# Fitting a nanobody to ribosome-binding factor A

How do you grip a surface where aromatic rings and aliphatic side chains lie among charges and amides? Nonpolar groups gain from being covered, while polar groups give up their water reluctantly unless they are offered a new partner. That was the problem posed by the helices and strands of this site on ribosome-binding factor A, from an unclassified Candidatus Dependentiae bacterium. All the complexes were modelled, and the outcomes were predicted from them rather than measured.

Here was the target: MRSTVQDIKRRQKESLLYREISKLFLEVALDNPGFQSLFINKVVLSPDKGLCTVYFYSPKGIDFFKTQLEALKLFKPSLRKALSQTINSRRVPQIVFAFDSQLEKQEHIEQLLDQIKQEND

And here was the starting nanobody: EVQLVESGGGLVQPGGSLRLSCAASGYTSDINIMGWYRQAPGKGREFVAAINNVGGTNYADSVKGRFTISRDNSKNTVYLQMNSLRAEDTAVYYCAAKDYYGSYYDYWGQGTQVTVSS

Co-folded model of the target and the binder:
């Protein structure tokens, strides 16, 4: 049986994490020029709230994101410490950084739909 | 429901400047990213710039250094300052908004025409 209360609480925690992680990232980006070309699109919390995936986007693409991964990993301990002070410190989720390619593909999906419409005309 | 209304488009000479505005209204509390896309005649929609709810920005390479996105948090309004305009900047400019839960821009304005011509 699905729990609506647990889903609502997870979504509320995702929005809090997005705001707090984005604030911390913006501060760290002041000292890390490569981070200034990265943009946090969303944060996804696993159903058990144990894993937090931070999705980045950059118009420079996934290869640029990969060049920043080692620096991002160095940000992770300070991020976890700051989060423990902001959210319930009993459990801070594991943090994973990923690239969000879905924003890049939005236009491609719309173009495919337009093509299908033209073929059916 | 979120409504987006663009303004500030028009005709401008090469090298000129324009400032676009996008006012958001309705249930805006879940919006985490606002941005601008553009579409030239016969071409697909193209990313221009985005700003998140803590002031982080991102730009397409083709506009970096010439365009600046900003927001007025008190008015739920996002601006695009366009400097050093070129003919290839001619397009309909669309404001777009995304909520915390999606990967897609679900809300779009009607568009405002920008024409760069001698």
């Amino acid at each position: 049986m699905r729990s609506t209360v647990q889903d609502i609480k997870r979504r509320q925690k995702e929005s809090l994490l997005y705001r707090e992680i984005s604030k911390l990232f913006l501060e760290v980006a002041l000292d890390n020029p490569g981070f200034q070309s990265l943009f946090i699109n969303k944060v996804v919390l696993s159903p058990d709230k144990g894993l937090c995936t931070v999705y980045f986007y950059s118009p420079k693409g996934i290869d640029f994101f990969k060049t920043q991964l080692e620096a991002l990993k160095l940000f992770k301990p300070s991020l976890r410490k700051a989060l423990s002070q902001t959210i319930n410190s009993r459990r801070v989720p594991q943090i994973v950084f990923a690239f969000d390619s879905q924003l890049e593909k939005q236009e491609h999906i719309e173009q495919l739909l337009d093509q299908i419409k033209q073929e059916n005309d | 429901e979120v409504q987006l209304v663009e303004s500030g488009g028009g005709l401008v000479q090469p090298g000129g400047s324009l400032r676009l505005s996008c006012a958001a209204s309705g249930y805006t509390s879940d919006i985490n990213i606002m941005g601008w896309y553009r579409q030239a005649p016969g071409k697909g929609r193209e990313f221009v710039a985005a700003i998140n709810n803590v002031g982080g920005t991102n730009y397409a390479d083709s506009v970096k250094g010439r365009f600046t996105i900003s927001r007025d948090n008190s008015k739920n309004t996002v601006y695009l300052q366009m400097n050093s305009l070129r003919a290839e900047d001619t397009a309909v400019y669309y404001c777009a908004a995304k909520d915390y839960y999606g990967s897609y821009y679900d809300y779009w304005g009607q568009g405002t025409q920008v024409t760069v011509s001698s």

I number residues sequentially along each chain, not by an antibody scheme. Each step was compared with the parent sequence, meaning the best design up to that point.

## Around the target's strands and nearby helices

We began in CDR1, where the prediction was that with I33L the binder might well bind less avidly. Ile33 had rested against the target's Phe39 and Asn41, whereas the leucine variant could not be placed reliably. Both side chains are nonpolar and of equal size, so the position of the branch probably mattered. Isoleucine stayed.

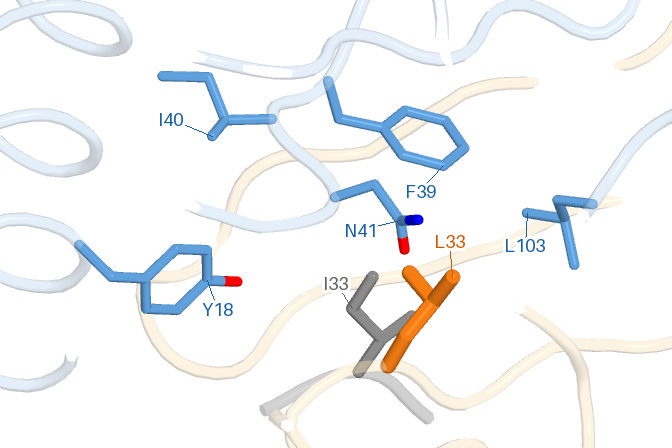
I33L, with the old side chain in gray, the new one in orange, and target residues including Phe39 and Asn41 in blue. Dashes in these pictures mark polar contacts in a single prediction; the discussion ignores those that don't recur across predictions.

If Y105L was made in CDR3, binding was likely to be poorer. Tyr105 had packed against the target's Leu103 and hydrogen-bonded through its backbone to Gln106. Leucine gave no dependable complex, suggesting that hydrophobicity alone was insufficient here, and it was dropped.

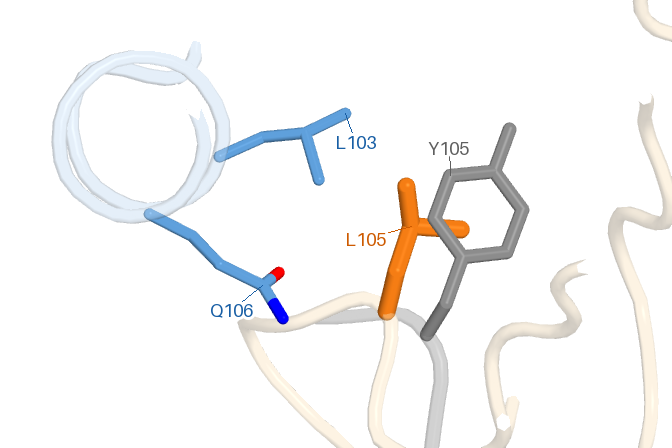
Y105L beside the target's Leu103 and Gln106.

The forecast for A50W, in CDR2, was a large setback. The methyl group of Ala50 had touched the target's Phe39, and with tryptophan no convincing arrangement emerged. A double ring presumably needed more room than there was, and the parent sequence stood.

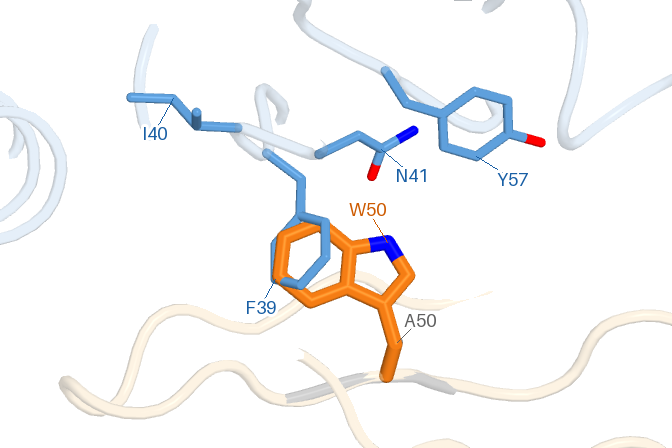
A50W laid onto the earlier design's pose, with target residues Phe39, Ile40, Asn41 and Tyr57.

The binder bearing N53R in CDR2, with Y100W and Y104P in CDR3, was predicted to fall far short of the parent sequence. Asn53 had only grazed the target's Tyr18 and Arg19. Tyr100 had packed against both and against Ser15, hydrogen-bonding to Arg19, while Tyr104 had leaned on the target's Gln106. The variant's placement was uncertain. Added charge, added bulk or a constrained backbone could each have been responsible, and all three mutations were discarded.

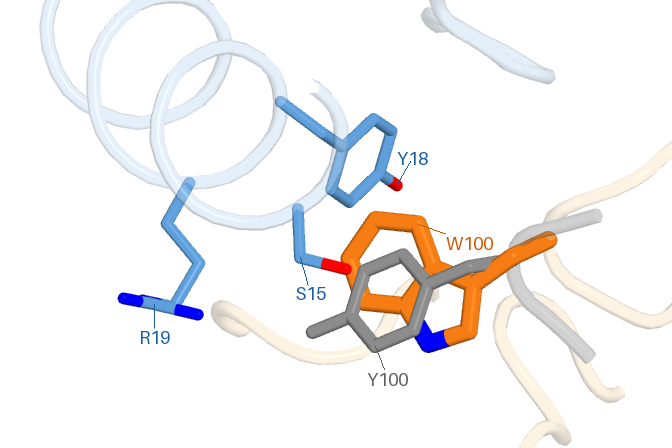
Y100W with the target's Ser15, Tyr18 and Arg19.

With Y101N, in CDR3, the models suggested that the binder might well bind more avidly. Tyr101 had lain against the target's Arg11, while asparagine merely brushed Arg11 and Lys42. Elsewhere, framework Asp61 gained a salt bridge to the target's Lys60, and the binder's Tyr100 lost its packing with target Tyr18. The benefit may therefore have come from a resettling of the interface. This became the parent sequence.

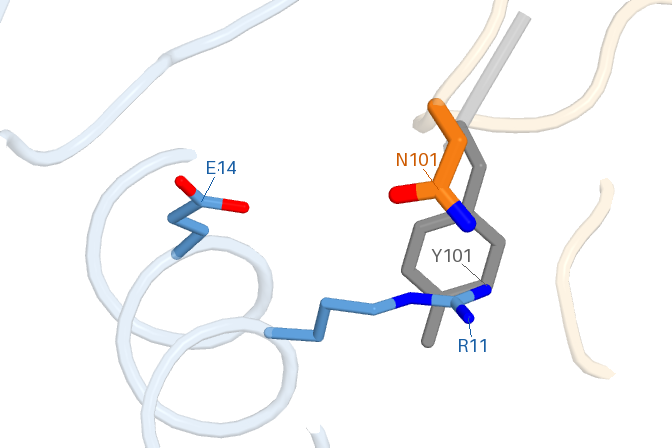
Y101N near the target's Arg11 and Glu14.

## CDR2 and the middle of CDR3

Once N58K was made in CDR2, predicted binding was far poorer. Asn58 had sat against the target's Phe39 and Pro59, and the lysine variant found no well-defined position. A long, charged side chain may have been hard to accommodate beside those nonpolar rings. Asparagine was retained.

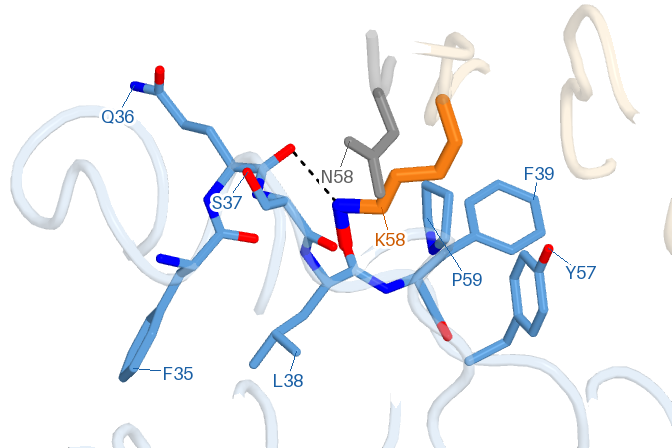
N58K among target residues including Ser37, Phe39, Tyr57 and Pro59.

For S103Y, in CDR3, the computed verdict was a severe setback. Ser103 had hydrogen-bonded to the target's Lys42 and Asp100, and through its backbone to Asn41. Tyrosine also has a hydroxyl, but holds it much farther out, probably too far for the same partners. The model could not settle on a complex, and serine stayed.

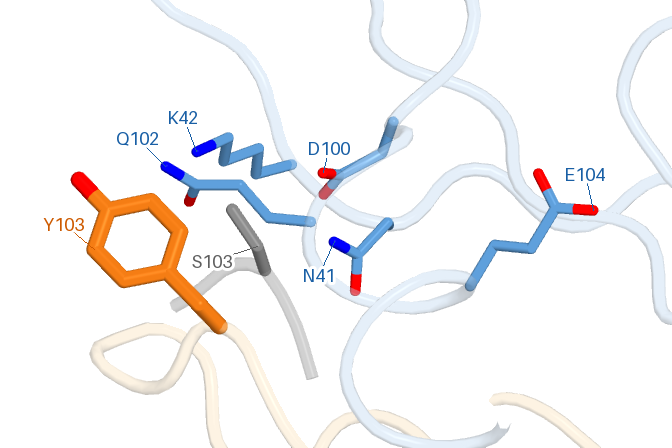
S103Y with target residues including Asn41, Lys42 and Asp100.

Next door, the binder bearing G102R greatly outperformed the parent sequence in the prediction. Yet arginine, like glycine before it, made only glancing contact with the target's Asn41 and Lys42, so the contacts did not explain the gain. Replacing a flexible glycine might have steadied the loop, though that is conjecture. G102R was carried forward alongside Y101N.

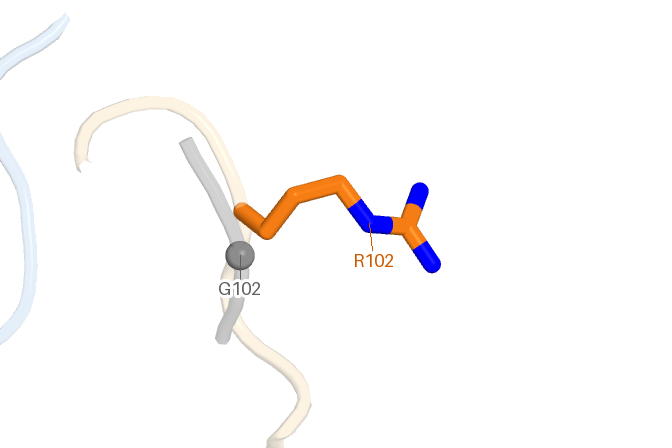
G102R, with no target residue close enough to be drawn.

With G56L, in CDR2, the binder was expected to bind much as before. Glycine had scarcely reached the target's Leu26 and Phe39, whereas leucine nestled against both, as well as Phe25 and Ile40. The binder's Asn52 also gained a hydrogen bond to target Ser22. So covering more nonpolar surface did not automatically bring an advantage, and the parent sequence was unchanged.

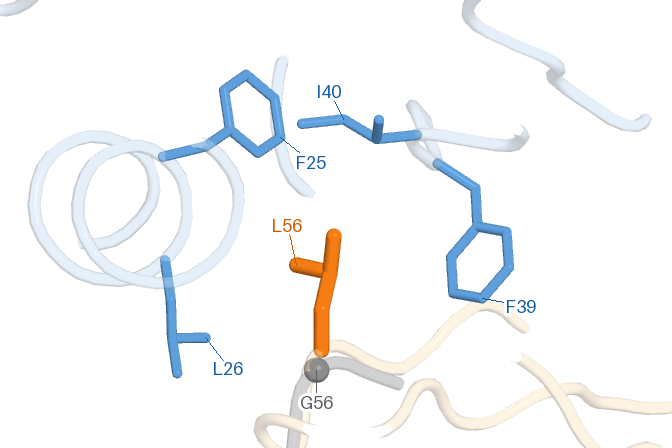
G56L with the target's Phe25, Leu26, Phe39 and Ile40.

If A50S was made, binding was likely to be far poorer. Alanine's contact with the target's Phe39 gave way to a complex that could not be modelled with confidence. Serine is only a little larger, so I would suspect the cost of burying a hydroxyl beside that ring. Taken with tryptophan, this suggested a need for something both compact and nonpolar. Serine was rejected.

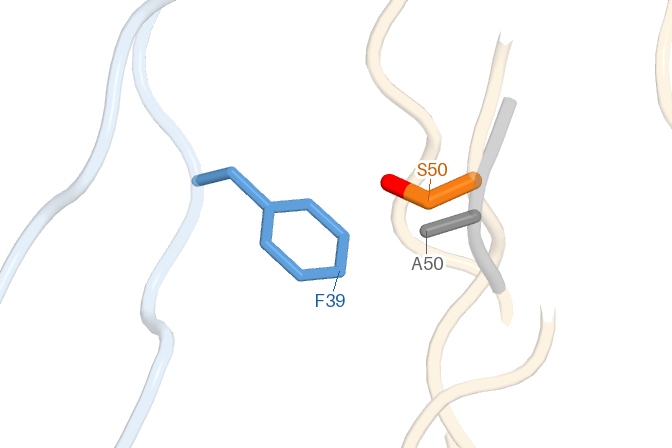
A50S beside the target's Phe39.

## Along the CDR3 loop

The prediction for Y100N amounted to a neutral change. By now Tyr100 lay against the target's Arg11, Glu14 and Ser15, with a hydrogen bond to the Arg11 backbone. Asparagine touched Ser15 and hydrogen-bonded to it. Meanwhile the binder's Asn101 gained a hydrogen bond to target Glu14, and its Asn58 lost contact with target Pro59. New polar contacts may have offset the lost packing, and the mutation was not adopted at this step.

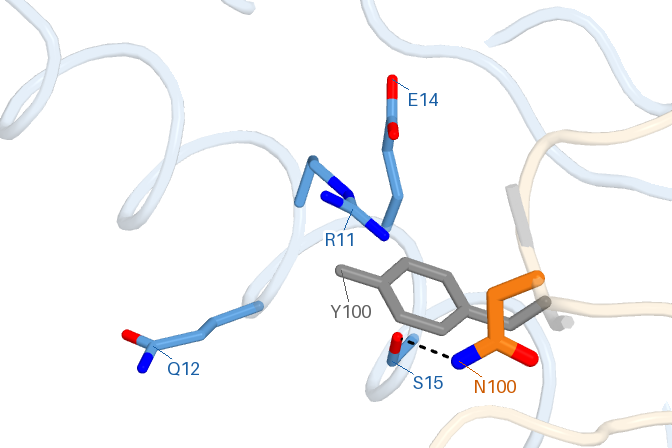
Y100N with the target's Arg11, Gln12, Glu14 and Ser15.

The binder bearing S103N was computed to underperform the parent sequence by a wide margin. Where serine had linked the target's Asn41, Lys42 and Asp100, asparagine yielded no trustworthy structure. Even a modestly larger polar group apparently could not reproduce that geometry, so it was set aside.

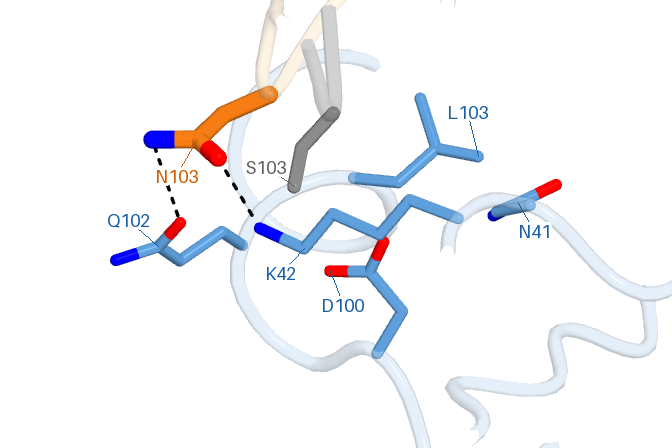
S103N amid target residues including Asn41, Lys42 and Asp100.

With N32S in CDR1, plus K98R and Y100H in CDR3, the binder was predicted to bind far less avidly. Ser32 still touched the target's Tyr18 but lacked asparagine's hydrogen bond to the Asn41 backbone. Arg98 kept lysine's contacts with target Asn41 and added a hydrogen bond to it. His100 gave up the target's Arg11, kept Glu14 and Ser15, reached Tyr18 and paired backbones with Val43.

Elsewhere, the binder's Ile33 gained contact with target Tyr18, and its Ser103 lost the backbone bond to Asn41. The losses may have outweighed the gains, but no single mutation could be blamed, and none was kept.

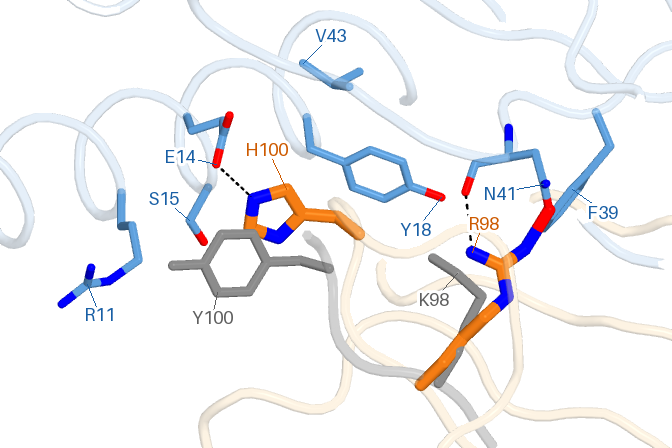
Y100H and K98R with target residues including Glu14, Ser15, Tyr18, Asn41 and Val43.

If S103G was made, much poorer binding was to be expected. Glycine kept the backbone bond to the target's Asn41 and added one to the Leu103 backbone, but the bonds to Lys42 and Asp100 vanished with the hydroxyl. Together with tyrosine and asparagine, this pointed to a need for a hydroxyl held close to the main chain. Ser103 remained.

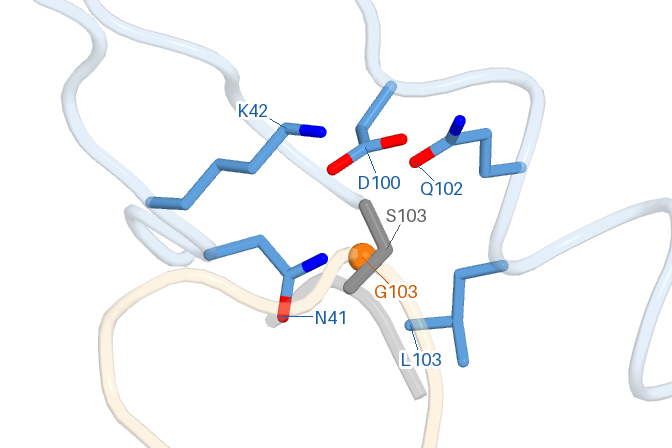
S103G with target residues including Asn41, Lys42, Asp100 and Leu103.

## Facing the target's Leu103 and Phe39

Y105Q came out as a major predicted setback. Tyrosine had supplied packing against the target's Leu103 and a backbone bond to Gln106, and glutamine left the binding mode unresolved. A flexible amide was plausibly a poor substitute for a flat ring against leucine, and it was not retained.

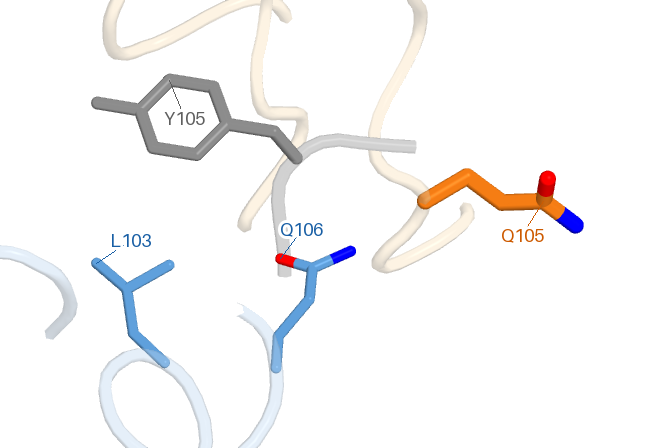
Y105Q laid onto the earlier design's pose, beside the target's Leu103 and Gln106.

Back in CDR2, the binder bearing A50P outperformed the parent sequence in the models. Proline rested on the target's Phe39 as alanine had, fitting the idea of a compact, nonpolar side chain. Around it, the binder's Ile33 gained packing with target Tyr18, framework Phe47 met target Tyr57, and Asn58 hydrogen-bonded to the backbone of target Ser37.

In exchange, the binder's Asn32 lost its contacts with target Tyr18 and Asn41, and its Val54 lost target Arg19. The advantage may have lain partly in this wider adjustment. A50P joined the parent sequence.

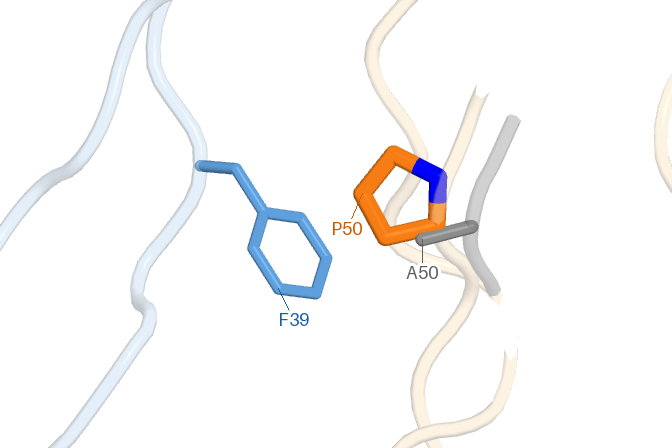
A50P next to the target's Phe39.

With Y105W, the modelling indicated that the binder might well bind far less avidly. Tryptophan preserved the backbone bond to the target's Gln106 but lost the packing against Leu103, and the binder's Tyr100 lost a hydrogen bond to target Glu14. Being aromatic was apparently not enough, and tyrosine stayed.

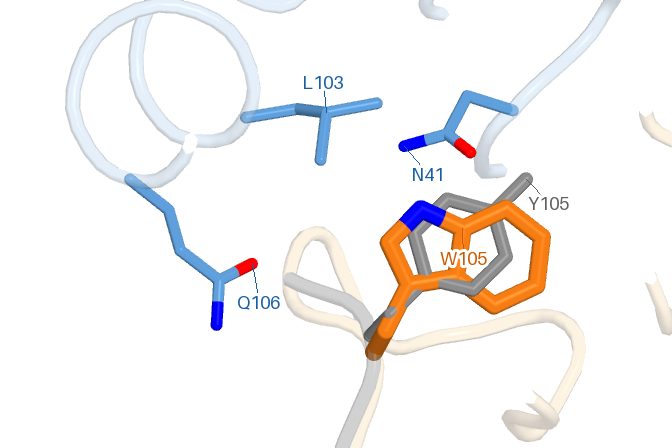
Y105W with the target's Asn41, Leu103 and Gln106.

If Y105R was made instead, binding was again likely to be far poorer. No reliable structure showed what became of tyrosine's contacts with the target's Leu103 and Gln106. Aliphatic, amide, larger aromatic and charged replacements had now all fallen short, suggesting that tyrosine's particular shape and chemistry suited this spot. The parent sequence held.

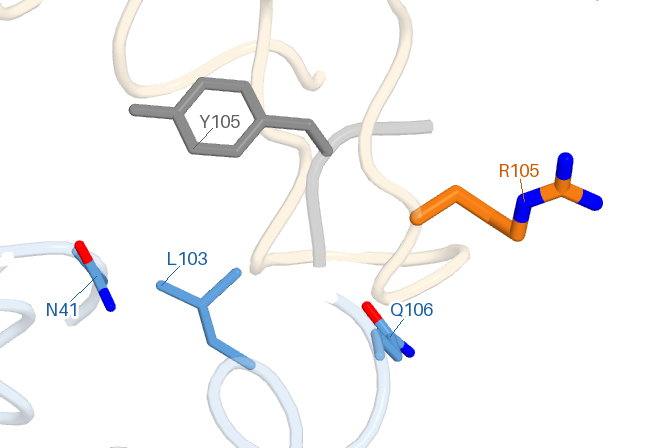
Y105R near the target's Asn41, Leu103 and Gln106.

## The helical face from Arg11 to Leu26

For G56L in CDR2, combined with Y100N and N101H in CDR3, the predicted result was an improvement. Leu56 again covered the target's Phe25, Leu26, Phe39 and Ile40, where glycine had offered little. Asn100 gave up tyrosine's hydrogen bonds to target Glu14 and the Arg11 backbone for one to Ser15, while keeping the Tyr18 packing and the backbone pairing with Val43. Where Asn101 had made only faint contact, His101 lay against the target's Arg11 and hydrogen-bonded to Glu14 and Ser15.

The binder's Asn52 also bonded to target Ser22, its Ser103 touched target Leu103, and its Lys98 lost packing against target Asn41. It is tempting to credit histidine, since the other mutations had each been neutral, but those steps used an earlier parent sequence and N101H was never tried alone. All three were kept together.

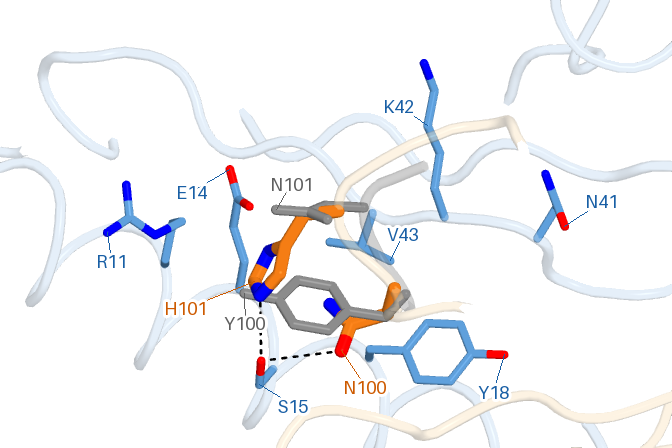
Y100N and N101H with target residues including Arg11, Glu14, Ser15, Tyr18 and Val43.

## The whole interface

That was the best design overall. It differed from the start by A50P, G56L, Y100N, Y101H and G102R, and was predicted to bind far better, with a confidently modelled interface.

Its sequence was: EVQLVESGGGLVQPGGSLRLSCAASGYTSDINIMGWYRQAPGKGREFVAPINNVGLTNYADSVKGRFTISRDNSKNTVYLQMNSLRAEDTAVYYCAAKDNHRSYYDYWGQGTQVTVSS

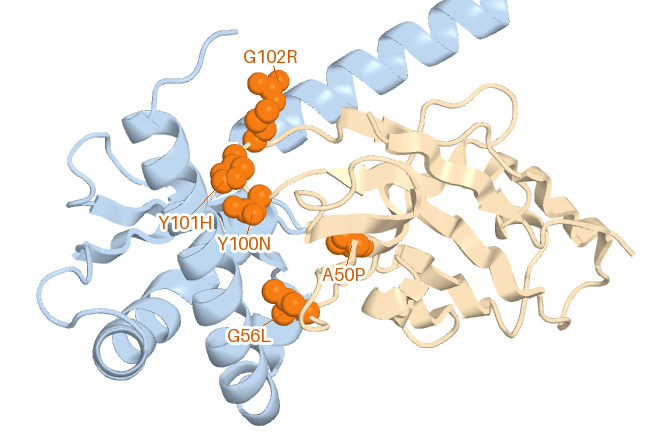
The whole final complex, with the target in pale blue, the binder in pale orange, and side chains that differ from the start as orange spheres.

So what did this target want? Around its Phe39, the predictions favored a close fit from the binder: isoleucine at 33, asparagine at 58, and a compact nonpolar residue at 50, preferably proline. Leu56 extended that patch, though it brought no clear gain alone.

In CDR3, they favored Ser103 for bonding to the target's Asn41, Lys42 and Asp100, and Tyr105 against its Leu103, while Lys98 also held target Asn41. Arginine at 102 was strongly preferred, for reasons the contacts left open. Asn100 and His101, in company with Leu56, offered polar partners to the target's Glu14 and Ser15. The framework took part too, with Asp61 and Arg45 forming salt bridges to the target's Lys60 and Asp114, although neither was tested by mutation.

The predictions argued against great bulk or a hydroxyl at binder position 50, leucine at 33, lysine at 58, and every replacement tried for Ser103 or Tyr105.